The target is a GIY-YIG domain-containing protein. The site on it takes in one face of a helix, together with neighboring strand and loop residues.

Target sequence: MKWQVYIILCSDNTLYTGITTDIEKRFHQHETEKGAKYFRGRQPLKVVYLEKDHTRSSAARRESRIKAMNRTDKGLLVSQVNRA

Starting antibody Fv: VH: EVQLVQSGAEVKKPGSSVKVSCKASGGTFRRYTISWVRQAPGQGLEWMGAIYARFDDTNYAQKFQGRVTITADESTSTAYMELSSLRSEDTAVYYCARGPMLFSYFDYWGQGTLVTVSS VL: NFMLTQPHSVSESPGKTVTISCTRSSGSIGSSFVQWYQQRPGSAPTTVIYENSKRASGVPDRFSGSIDSSSNSASLTISGLKTEDEADYYCQSTDFGTRTWIFGGGTKLTVL

Binder residues are marked heavy or light and numbered sequentially along each chain, not by an antibody scheme. All structures and changes in binding come from computational prediction, with nothing measured in the lab.

At the start, the heavy chain covers the target helix around Glu24, Phe27, His28 and Glu31, while the light chain meets target Gln43, Leu45 and Lys46. Each candidate is built on and compared with the baseline, the best design so far.

What does light Gly97Ile do in CDR-L3? It is predicted to be severely damaging. The glycine has no stable contact with the target, yet with isoleucine the antibody cannot be placed reliably. The contacts do not explain this result.

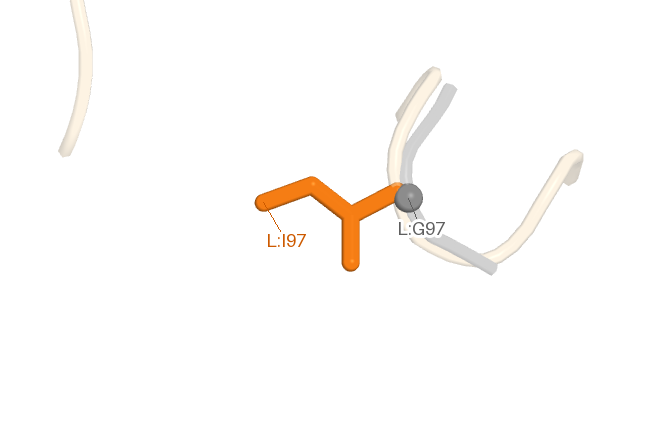
Light Gly97Ile is overlaid on the baseline pose, old residue gray and new orange, with no target residue (otherwise blue) near enough to draw. The close-ups each come from a single predicted structure, whose polar contacts are dashed; the text follows the consensus of the predictions, so the two can differ.

How does heavy Met101Ser fare in CDR-H3? The modelled interface improves, and this candidate becomes the baseline. Methionine rests against target Phe27, whereas serine only grazes Phe27 and Glu31. Heavy Arg31 also loses its packing against target Glu24. A gain despite less packing suggests that a polar side chain suits this spot better than a hydrophobic one.

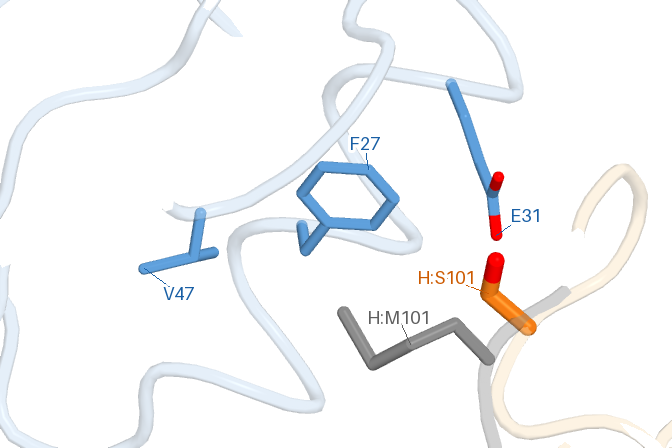
Heavy Met101Ser is shown with target Phe27, Glu31 and Val47.

What follows from heavy Leu102Phe + heavy Tyr105Arg, both in CDR-H3? Predicted affinity decreases sharply. In the baseline, the leucine lies against target Glu31 and the tyrosine makes no lasting contact; the candidate has no dependable binding pose. Crowding by the new ring or loss of the tyrosine's support for the loop could be responsible, but neither swap is tested alone.

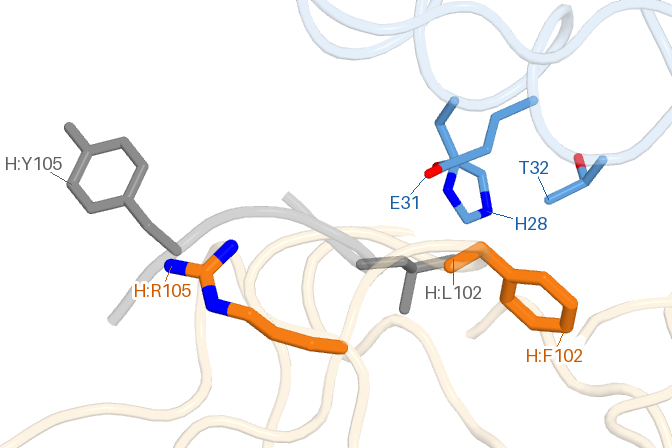
Heavy Leu102Phe + heavy Tyr105Arg appears with target His28, Glu31 and Thr32.

What about heavy Arg54Tyr in CDR-H2? This swap is computed to be highly unfavorable. Arginine forms salt bridges with target Asp22 and Glu24, an acidic patch at the start of the helix. Neutral tyrosine cannot supply that charge pairing, which may be why the complex becomes uncertain.

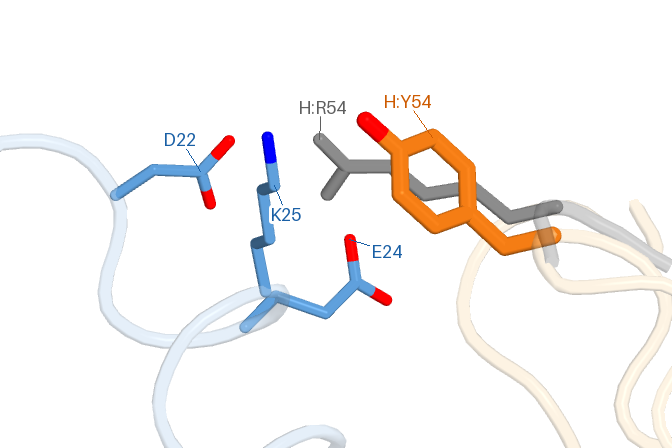
Heavy Arg54Tyr is overlaid on the baseline pose beside target Asp22, Glu24 and Lys25.

How does the design respond to heavy Phe103Arg in CDR-H3? The modelled interface deteriorates. Phenylalanine lightly brushes target Glu31 and Gln43, while arginine lies against target Lys46, where the neighboring positive charges probably repel. Heavy Leu102 also trades target Glu31 for Glu24, Phe27 and Val47, so the rearrangement extends beyond the swapped residue.

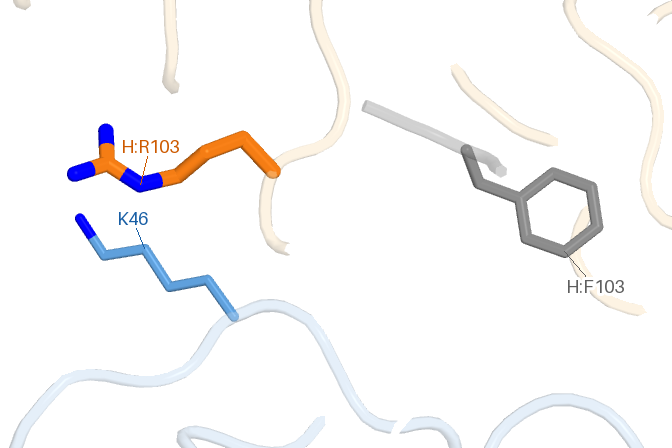
Heavy Phe103Arg is shown near target Lys46, with the baseline overlaid on the candidate's pose.

What is the effect of heavy Arg31Tyr in CDR-H1? It is predicted to be very damaging. The arginine only skims target Glu24 in this baseline, but tyrosine leaves no trustworthy pose. Charges attract over a distance, so arginine may help beside the acidic patch even without close packing.

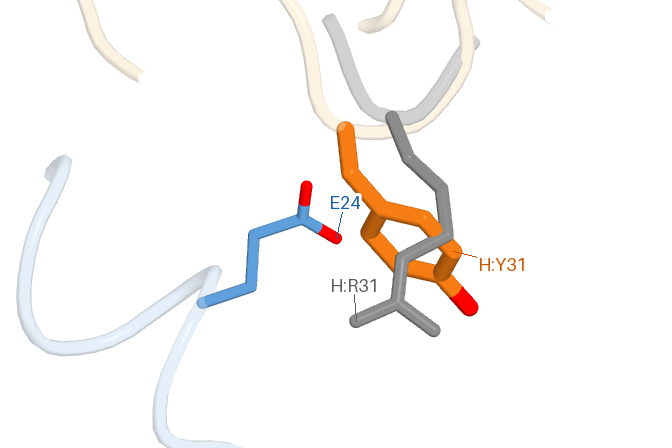
Heavy Arg31Tyr is overlaid on the baseline pose next to target Glu24.

Where does heavy Ser101Leu lead? Predicted affinity decreases steeply. Serine sits at the edge of contact with target Phe27 and Glu31, and with leucine the binding arrangement is unresolved. Like methionine, leucine is hydrophobic and does worse than serine, perhaps because it offers nothing to the nearby target glutamates.

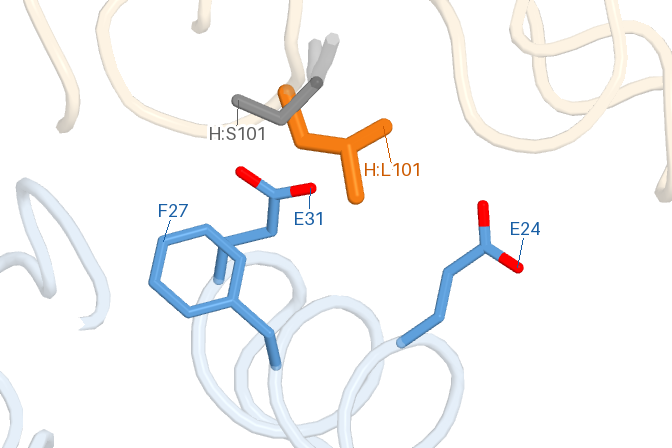
Heavy Ser101Leu is overlaid on the baseline pose with target Glu24, Phe27 and Glu31.

What happens with heavy Asp57Thr in CDR-H2? The modelled interface deteriorates greatly. Aspartate sits against target His28 and hydrogen-bonds to it, whereas the threonine candidate cannot be positioned with confidence. Threonine can form hydrogen bonds too, but its neutral, branched side chain may lack the reach or charge that suits this histidine.

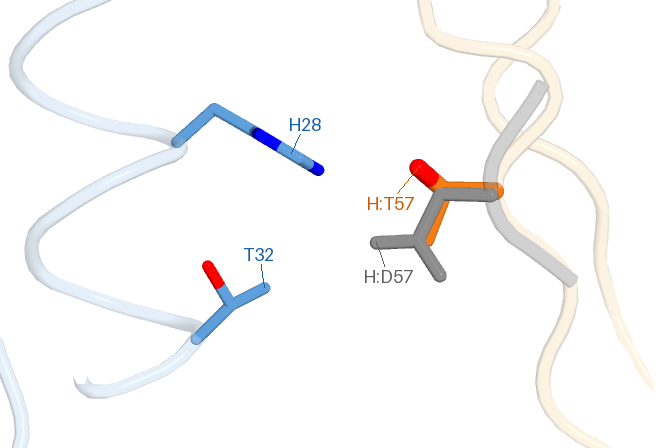
Heavy Asp57Thr is overlaid on the baseline pose near target His28 and Thr32.

How does heavy Ser101Arg + light Phe96Leu compare? The pair is predicted to be advantageous, and both swaps enter the baseline. Where serine made only glancing contact, arginine lies along target Phe27 and hydrogen-bonds to the backbone of target Leu45. In CDR-L3, leucine keeps the phenylalanine's contact with target Gln43 but loses the one with Leu45. Heavy Phe103 also settles against target Glu31.

Neither swap can take the credit alone. Still, heavy position 101 evidently has room for a long side chain with a polar tip, so size alone seems unlikely to explain the methionine and leucine results there.

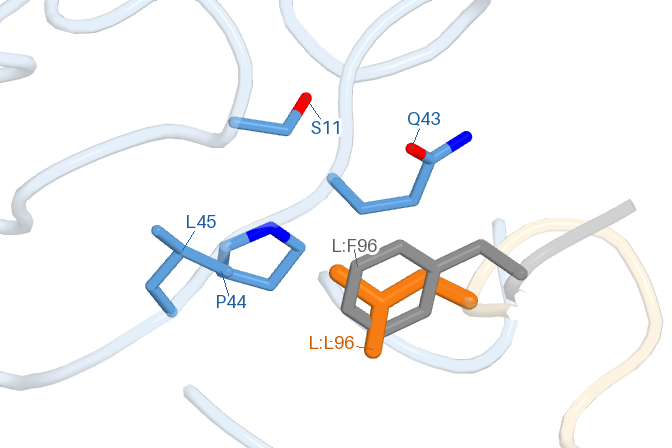
Light Phe96Leu is shown with target Ser11, Gln43, Pro44 and Leu45.

What comes of heavy Phe103Lys? It is computed to be strongly unfavorable. The phenylalanine's packing against target Glu31 disappears, and lysine finds no stable partner. Heavy Arg101 comes away from target Phe27, although light Arg99 gains contact with target Thr32. Since both lysine and arginine do worse, heavy position 103 appears to prefer an uncharged ring to a positive charge.

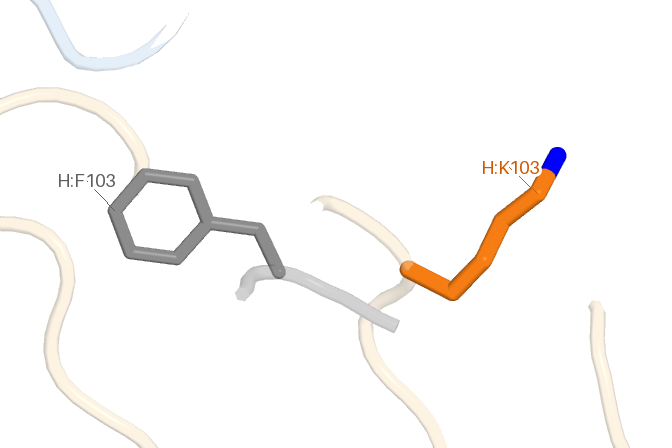
Heavy Phe103Lys is shown with the baseline overlaid on the candidate's pose and no target residue near enough to draw.

What does light Leu96Gly do? The swap is predicted to be tolerated, with essentially no change, and the baseline keeps leucine. Packing against target Gln43 dwindles to a faint touch when the side chain is removed, which suggests that this contact contributes little.

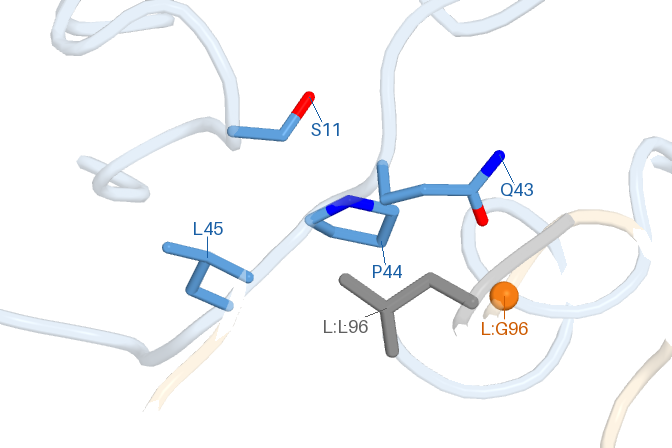
Light Leu96Gly appears with target Ser11, Gln43, Pro44 and Leu45.

How does heavy Phe55Tyr fare in CDR-H2? Predicted affinity decreases by a wide margin. Phenylalanine nestles against target Glu24, Lys25 and His28, while the tyrosine candidate has no reliable pose. Tyrosine adds only a hydroxyl, so this helix surface may lack the room or the hydrogen-bond partner for it.

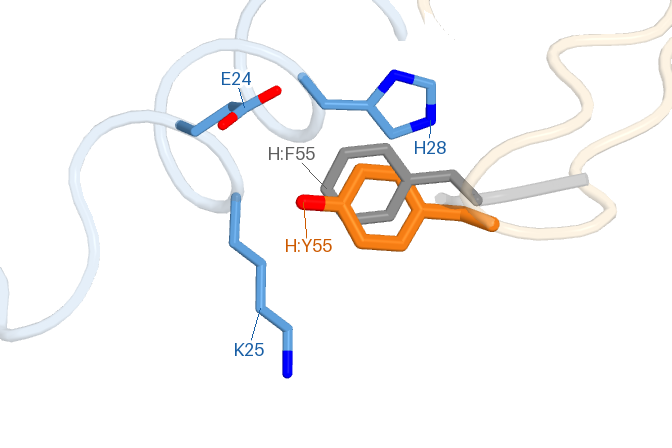
Heavy Phe55Tyr is shown with target Glu24, Lys25 and His28.

What about heavy Thr33Arg in CDR-H1? It is computed to be favorable and joins the baseline. Threonine has no consistent target contact, but the longer, positive arginine reaches target Glu31 in a salt bridge, the likely source of the gain. Its neighbors adjust too: heavy Arg31 packs against target Glu24 again, and heavy Leu102 meets target Glu24 and Phe27. Meanwhile, heavy Arg101 leaves target Phe27 and heavy Phe103 leaves target Glu31.

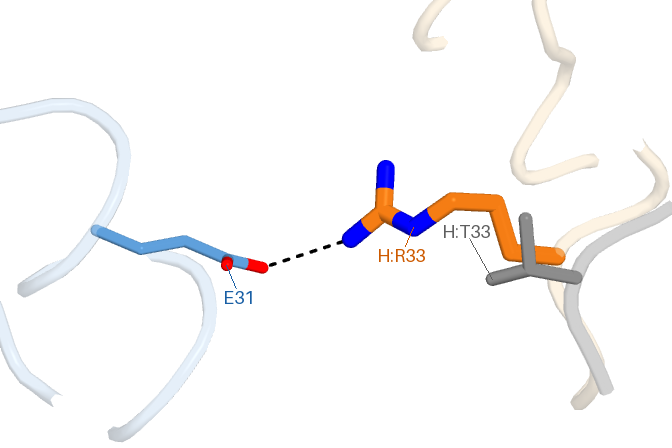
Heavy Thr33Arg is shown with target Glu31.

What is the effect of heavy Phe55Asn? The modelled interface deteriorates severely. The ring now rests on target Lys25 and His28, and with asparagine no convincing complex emerges. A small polar amide probably cannot replace that broad nonpolar surface.

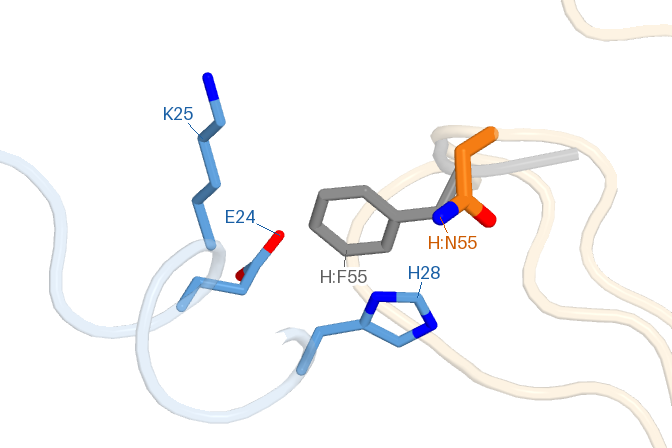
Heavy Phe55Asn is overlaid on the baseline pose beside target Glu24, Lys25 and His28.

How does light Gly97Ile behave on the present baseline? Predicted affinity is about unchanged, so glycine stays. Either residue merely brushes target Gln43. The same swap is very damaging in the starting design, so its effect depends on context; firmer heavy-chain contacts may now cushion it.

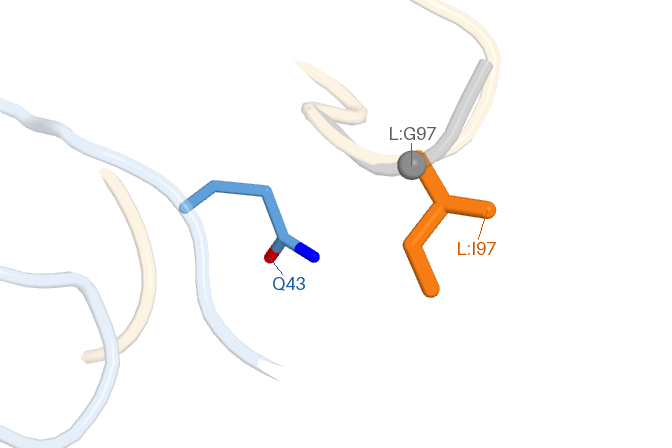
Light Gly97Ile is shown with target Gln43.

How does heavy Phe55Tyr behave on this baseline? It is again predicted to be highly damaging. Phenylalanine's fit against target Lys25 and His28 gives way to an uncertain pose. The same result in both backgrounds points to a local requirement for the plain ring.

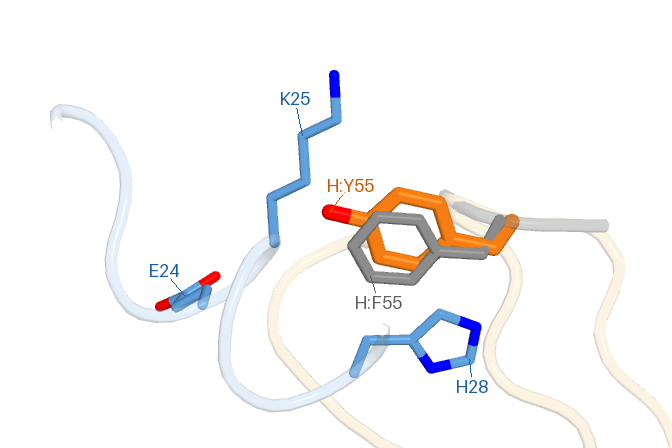
Heavy Phe55Tyr appears beside target Glu24, Lys25 and His28.

The best design overall is the start with heavy Thr33Arg + heavy Met101Arg + light Phe96Leu. Its interface is modelled with confidence and is predicted to be far better than the starting one.

Its sequence is: VH: EVQLVQSGAEVKKPGSSVKVSCKASGGTFRRYRISWVRQAPGQGLEWMGAIYARFDDTNYAQKFQGRVTITADESTSTAYMELSSLRSEDTAVYYCARGPRLFSYFDYWGQGTLVTVSS VL: NFMLTQPHSVSESPGKTVTISCTRSSGSIGSSFVQWYQQRPGSAPTTVIYENSKRASGVPDRFSGSIDSSSNSASLTISGLKTEDEADYYCQSTDLGTRTWIFGGGTKLTVL

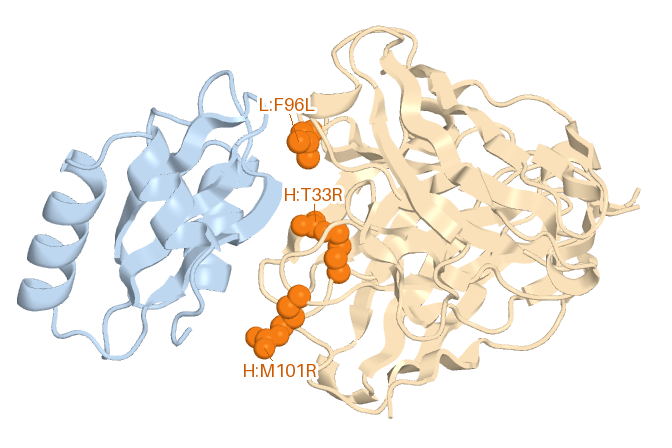
The final complex shows the target in pale blue and the binder in pale orange, with side chains that differ from the start as orange spheres.

Against this target, the predictions favor positive side chains facing the acidic residues in and beside the helix. In the best design, heavy Arg54 pairs with target Asp22 and Glu24, heavy Arg31 and Arg101 with target Glu24, and heavy Arg33 with target Glu31. Around target His28, where heavy Tyr52 also sits, they favor phenylalanine at heavy 55 and a hydrogen-bonding aspartate at heavy 57. Heavy Leu102 supplies nonpolar packing against target Phe27, and heavy Phe103 against target Lys46. Light Phe33 and Glu51 also meet that lysine, though neither is varied, while light 96 seems to need little side chain.

The predictions disfavor tyrosine in place of the arginines at heavy 31 and 54, methionine or leucine at heavy 101, tyrosine or asparagine at heavy 55, and threonine at heavy 57. They also argue against a positive charge at heavy 103, near target Lys46.